# Substitutions in an antibody Fv directed at the XerC core-binding domain

The binder covers a largely helical surface, made of nonpolar patches and several arginines, on the core-binding domain of the tyrosine recombinase XerC from Bifidobacterium longum subsp. infantis. All structures and binding outcomes here are computed rather than measured.

Target sequence: TQFDGDIDSFVSYLKSNRGLSANTLKAYRADLTACLHLFELRGVTDLNEITLDDLRSWMAVESRDHARSSMARKTVAVRGFFAWAY

Starting Fv: VH: EVQLVESGGGLVQPGGSLRLSCAASGFTFSRNEMHWVRQAPGKGLEWVAYIDPSTGVTSYADSVKGRFTISADTSKNTAYLQMNSLRAEDTAVYYCARELDTLIGWMYIYLDYWGQGTLVTVSS VL: DIQMTQSPSSLSASVGDRVTITCRASQSFYLNLAWYQQKPGKAPKLLIYSVSTLESGVPSRFSGSRSGTDFTLTISSLQPEDFATYYCQQSGDELSPTFGQGTKVEIK

Binder residues are marked HC (heavy chain) or LC (light chain) and numbered sequentially along each chain; unmarked residues belong to the target. Each design is compared with its parent, the best design up to that point.

## HC p.Leu103Asp

Mutant: HC p.Leu103Asp; predicted classification: strongly affinity-reducing. In CDR-H3, HC Leu103 rests against target Leu52, whereas the variant cannot be placed reliably. A carboxylate is probably costly to bury beside this nonpolar residue. The parent is retained.

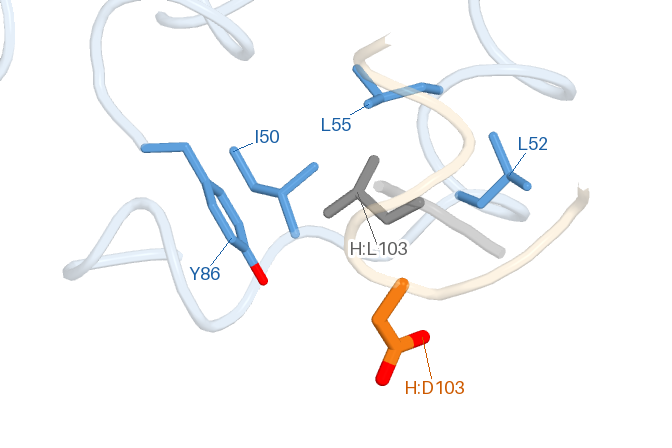
HC p.Leu103Asp overlaid on the parent pose near target Leu52 and Leu55, with the old side chain gray, the new orange and target residues blue. Throughout, dashed lines are the polar contacts of just the one model drawn; some don't hold up in repeat predictions, and the text doesn't count them.

## HC p.Arg31Val

In terms of predicted binding, HC p.Arg31Val is neither a gain nor a loss. This CDR-H1 position loses its salt bridge to Asp53 but keeps its backbone hydrogen bond to Arg56, suggesting that the bridge contributes little. The substitution is not kept.

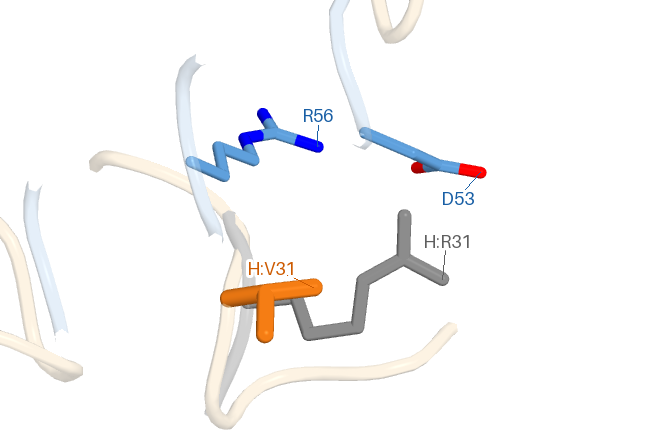
HC p.Arg31Val with target Asp53 and Arg56.

## HC p.Ser54Arg

Applied to the parent, HC p.Ser54Arg is predicted to disfavor binding strongly. HC Ser54 in CDR-H2 only grazes Ser63, and the variant has no dependable pose. A long cation may fit poorly against this arginine-rich surface. The serine stays.

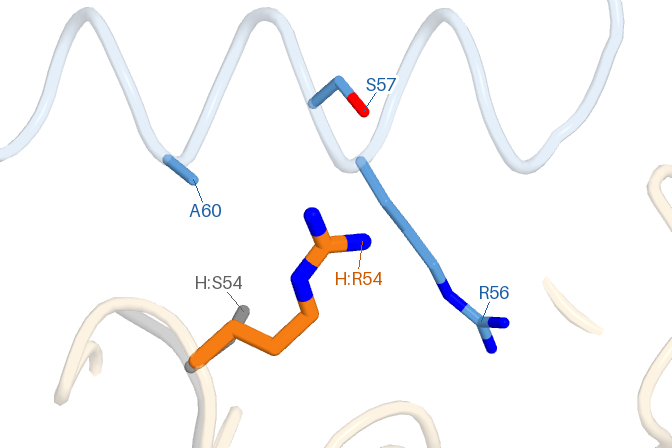
HC p.Ser54Arg with target Arg56, Ser57 and Ala60.

## HC p.Met107Ile

Judged against the parent, HC p.Met107Ile confers improved predicted binding. Both side chains reach from CDR-H3 to Phe82, Ala83 and Tyr86, so the contacts alone do not explain the gain. The less flexible isoleucine may give up less freedom on binding. This design becomes the parent.

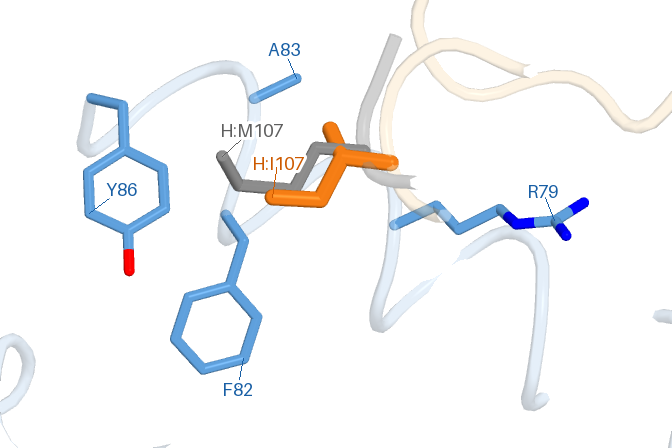
HC p.Met107Ile with target Phe82, Ala83 and Tyr86.

## HC p.Ile107Phe

HC p.Ile107Phe is predicted to render the binder far less potent at binding the target. The ring keeps the isoleucine's partners and also reaches Leu55, but its bulk may strain a site better suited to an aliphatic group. Isoleucine is retained.

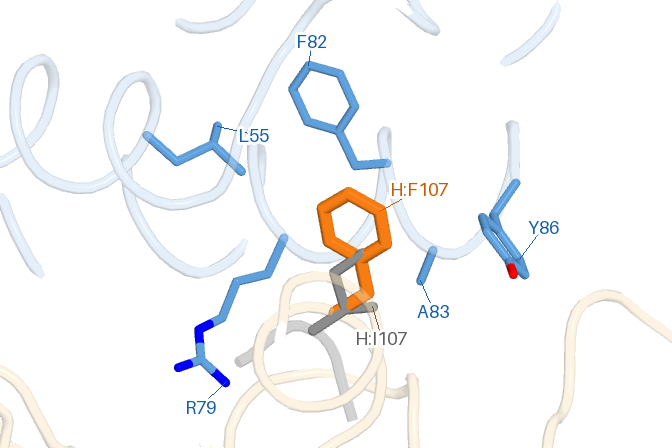
HC p.Ile107Phe with target Leu55, Phe82, Ala83 and Tyr86.

## HC p.Thr58Val + LC p.Phe29Ile

The HC p.Thr58Val + LC p.Phe29Ile variant is a worse predicted binder than the parent. Either residue at HC 58 merely brushes Ala72. In CDR-L1, LC Ile29 loses the phenylalanine's packing against Tyr13 and Arg18, and neighboring LC Tyr30 loses Ala83 and Trp84. This points to the LC change without isolating it. Neither substitution is kept.

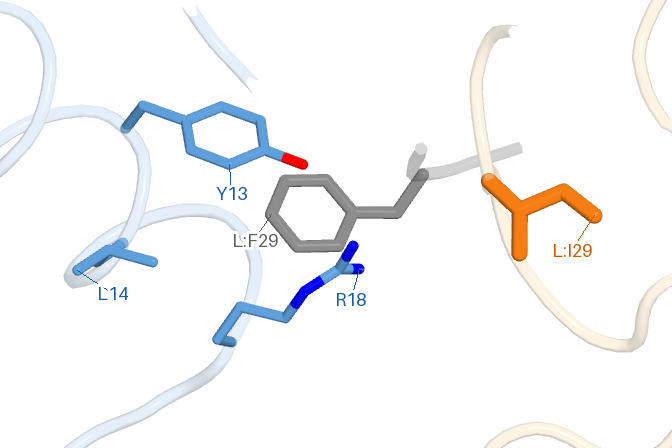
LC p.Phe29Ile with target Tyr13, Leu14 and Arg18.

## LC p.Phe29Ile + LC p.Tyr30Gly

Mutant: LC p.Phe29Ile + LC p.Tyr30Gly; predicted classification: strongly affinity-reducing. In the parent, LC Phe29 meets Tyr13 and Arg18, while LC Tyr30 lies against Ala83 and Trp84 and hydrogen-bonds to the Gly80 backbone. Neither replacement holds a stable contact, and glycine may also loosen the loop. The parent stands.

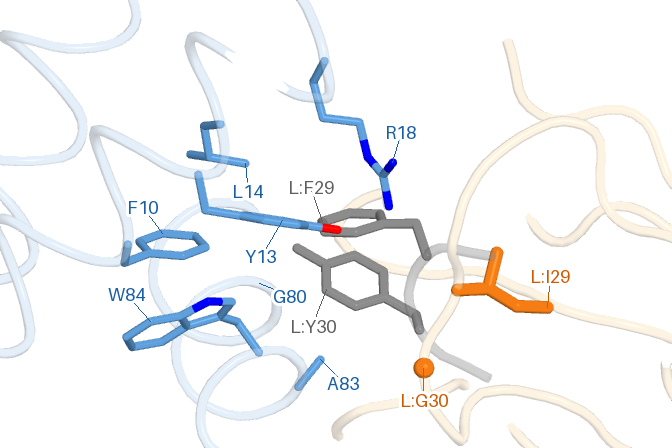
LC p.Phe29Ile + LC p.Tyr30Gly with target Tyr13, Arg18, Gly80, Ala83 and Trp84.

## HC p.Ile109Pro + LC p.Phe29Ile

In terms of predicted binding, HC p.Ile109Pro + LC p.Phe29Ile is a large step backward. The parent sets HC Ile109 against Arg79 and LC Phe29 against Tyr13 and Arg18; the variant's placement is uncertain. Proline may distort CDR-H3, compounding the loss of the LC ring. Both are discarded.

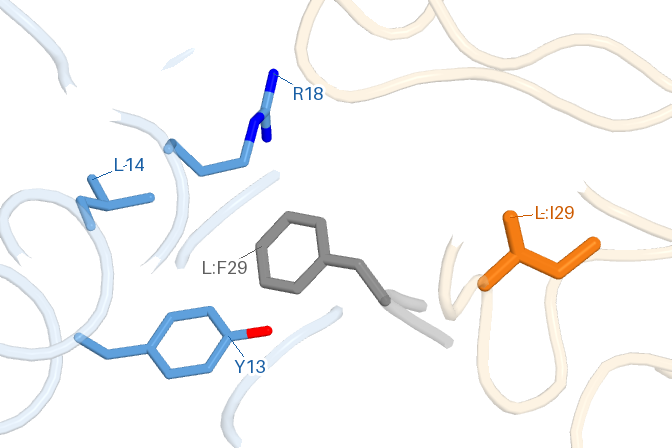
LC p.Phe29Ile overlaid on the parent pose near target Tyr13 and Arg18.

## HC p.Tyr108Ile

Applied to the parent, HC p.Tyr108Ile strongly disfavors modelled binding. Isoleucine still touches Ala83 but lacks the tyrosine's hydrogen bond to that residue's backbone, and LC Phe29 loses contact with Arg18. Either the missing ring or the missing hydroxyl could be responsible. The parent is unchanged.

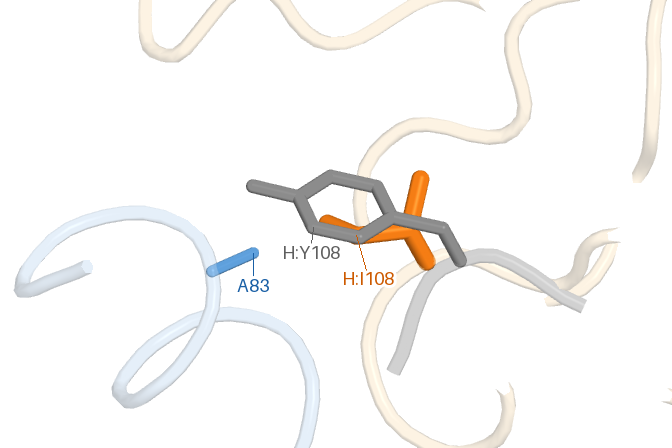
HC p.Tyr108Ile with target Ala83.

## HC p.Tyr108Phe + HC p.Ile109Arg

Judged against the parent, HC p.Tyr108Phe + HC p.Ile109Arg confers improved computed binding. HC Phe108 gives up the hydrogen bond but contacts Tyr86 as well as Ala83, suggesting that the ring matters more than the hydroxyl. HC Arg109 preserves packing against Arg79 despite their like charges.

Elsewhere, HC Glu33 trades a salt bridge with Arg56 for one with Arg79, perhaps easing that repulsion. HC Arg31 gains packing against Arg56, and HC Trp106 loses Val78. Neither substitution can be credited alone, and both are carried forward.

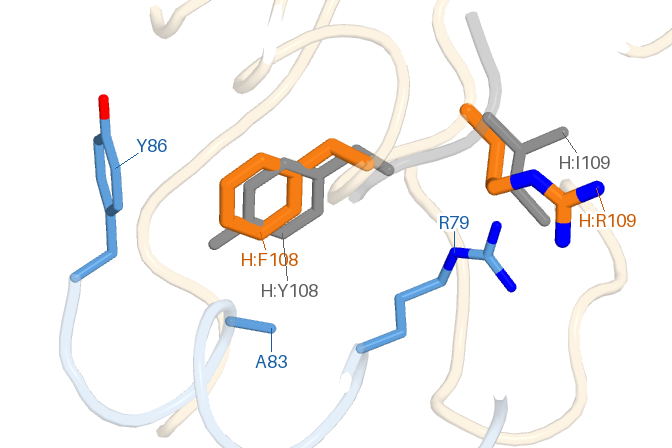
HC p.Tyr108Phe + HC p.Ile109Arg with target Arg79, Ala83 and Tyr86.

## HC p.Leu103Phe

HC p.Leu103Phe is predicted to leave the binder neither more nor less potent at binding. Leucine contacts only Leu52, while phenylalanine adds Ile50, Thr51, Leu55 and Phe82, and HC Trp106 regains Val78. Given the aspartate result, nonpolar character seems to matter here more than reach. Leucine stays.

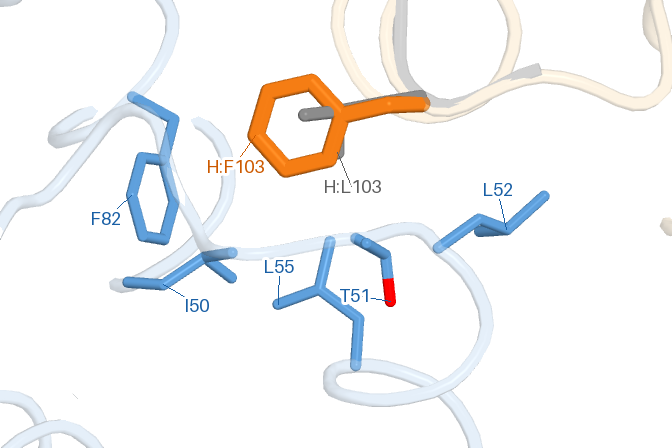
HC p.Leu103Phe with target Ile50, Thr51, Leu52, Leu55 and Phe82.

## LC p.Asp93Phe

The LC p.Asp93Phe variant is expected to bind about as well as the parent. This CDR-L3 position loses its salt bridge with Arg18 but still lies against that residue and adds Leu14 and Leu20. Nonpolar contact may offset the lost charge pair. The aspartate is retained.

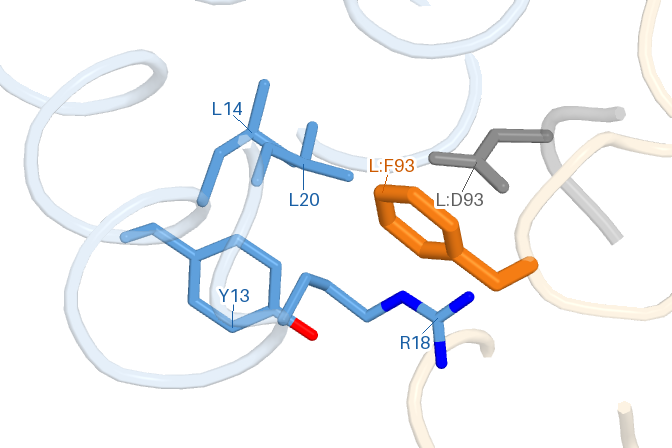
LC p.Asp93Phe, with the parent overlaid on the new pose, near target Leu14, Arg18 and Leu20.

## HC p.Ile104Phe + HC p.Phe108Gly + HC p.Arg109Tyr + LC p.Phe29Leu

Mutant: HC p.Ile104Phe + HC p.Phe108Gly + HC p.Arg109Tyr + LC p.Phe29Leu; predicted classification: strongly affinity-reducing. The original HC residues cover Tyr86, Ala83 and Arg79, and LC Phe29 covers Tyr13 and Arg18. No trustworthy complex emerges for the variant. Removal of the HC 108 ring is one plausible cause, confounded by the other changes. None is kept.

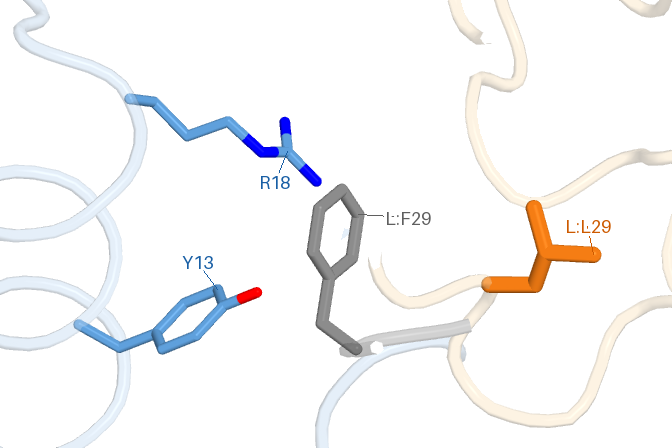
LC p.Phe29Leu overlaid on the parent pose near target Tyr13 and Arg18.

## HC p.Asp101Trp + HC p.Ile104Met + HC p.Trp106Ala + HC p.Ile107Trp

In terms of predicted binding, HC p.Asp101Trp + HC p.Ile104Met + HC p.Trp106Ala + HC p.Ile107Trp falls far behind the parent. There, HC Asp101 pairs with Arg56, HC Ile104 meets Tyr86, and HC Trp106 spans Leu52, Leu55, Met59 and Arg79. The variant cannot be positioned with confidence. It removes a charge partner and a broad nonpolar anchor, and places a large ring where HC Ile107 meets Phe82, Ala83 and Tyr86; any of these could contribute. The parent stands.

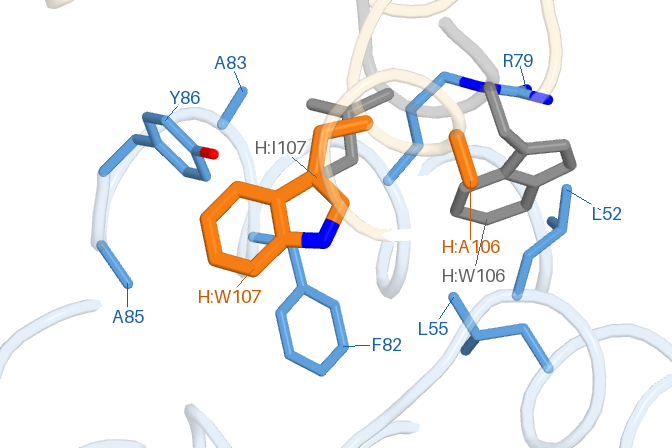
HC p.Trp106Ala + HC p.Ile107Trp overlaid on the parent pose near target Leu52, Leu55, Arg79, Phe82 and Tyr86.

## HC p.Val57Phe + HC p.Trp106Leu

Applied to the parent, HC p.Val57Phe + HC p.Trp106Leu strongly disfavors predicted binding. HC Phe57 keeps Ala72 but loses Met71. HC Leu106 retains Leu52, Leu55 and Met59 but loses both packing and a backbone hydrogen bond with Arg79. HC Arg109 also parts from Arg79, and HC Phe108 from Tyr86.

New contacts, including a backbone hydrogen bond from HC Gly56 to Arg68, apparently fail to compensate. Disruption around Arg79 is a likely cause, although the substitutions are not separated. Neither is adopted.

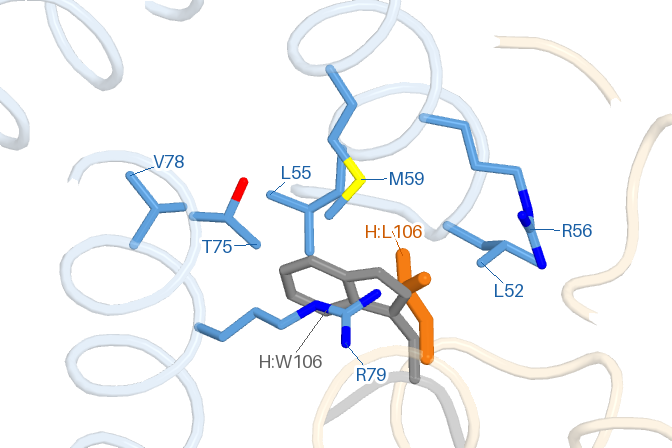
HC p.Trp106Leu with target Leu52, Leu55, Met59 and Arg79.

## HC p.Asp52Asn + HC p.Thr55Ile + LC p.Phe29Leu + LC p.Glu94Ser

The HC p.Asp52Asn + HC p.Thr55Ile + LC p.Phe29Leu + LC p.Glu94Ser variant is a better predicted binder than the parent. HC Ile55 settles against Met59 and Ser63, which threonine only skims in the parent. LC Leu29 preserves the Tyr13 and Arg18 contacts. HC 52 remains marginal to Met59, and LC Ser94 grazes Val76 where glutamate has no persistent partner. Fuller nonpolar packing at HC 55 may explain the gain, but no design isolates it. All four are kept.

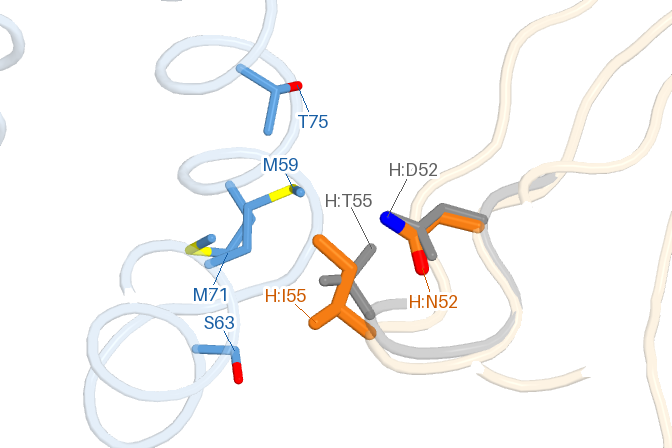
HC p.Asp52Asn + HC p.Thr55Ile with target Met59, Ser63, Met71 and Thr75.

## The resulting Fv

This last design is the best overall and is predicted to bind far better than the starting Fv. It carries HC p.Asp52Asn + HC p.Thr55Ile + HC p.Met107Ile + HC p.Tyr108Phe + HC p.Ile109Arg + LC p.Phe29Leu + LC p.Glu94Ser.

Final Fv: VH: EVQLVESGGGLVQPGGSLRLSCAASGFTFSRNEMHWVRQAPGKGLEWVAYINPSIGVTSYADSVKGRFTISADTSKNTAYLQMNSLRAEDTAVYYCARELDTLIGWIFRYLDYWGQGTLVTVSS VL: DIQMTQSPSSLSASVGDRVTITCRASQSLYLNLAWYQQKPGKAPKLLIYSVSTLESGVPSRFSGSRSGTDFTLTISSLQPEDFATYYCQQSGDSLSPTFGQGTKVEIK

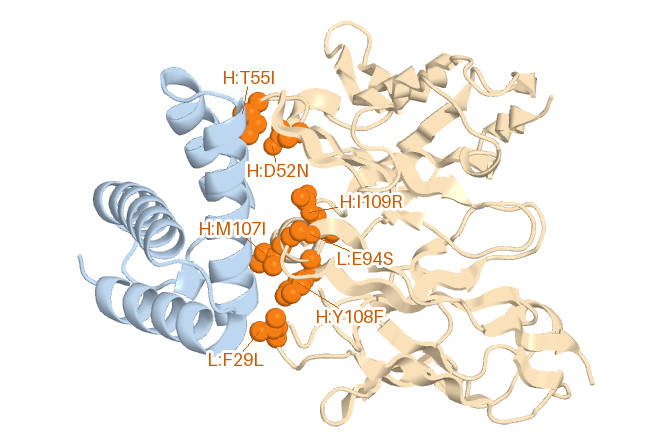
The final complex, with the target pale blue, the binder pale orange and side chains that differ from the start as orange spheres.

## What this target wants from a binder

The predictions favor a nonpolar CDR-H3 core: leucine or phenylalanine at HC 103 against Leu52, tryptophan at HC 106 reaching Arg79, isoleucine at HC 107 against Phe82 and Ala83, and an aromatic ring at HC 108 over Ala83. Around it, the favored design places HC Ile55 on Met59, HC Val57 on Met71, HC Arg109 along Arg79, LC Leu29 on Tyr13 and Arg18, and LC Tyr30 on Ala83 and Trp84, although these positions are varied only in combination. Acidic HC Glu33, HC Asp101 and LC Asp93 pair with Arg79, Arg56 and Arg18, respectively, and the last pairing appears replaceable by nonpolar contact.

The predictions disfavor aspartate at HC 103, arginine at HC 54, phenylalanine at HC 107 and isoleucine at HC 108, as well as the combinations that remove HC Trp106 or introduce LC Ile29, LC Gly30 or HC Pro109. Side-chain shape appears to count for more than the number of target residues touched.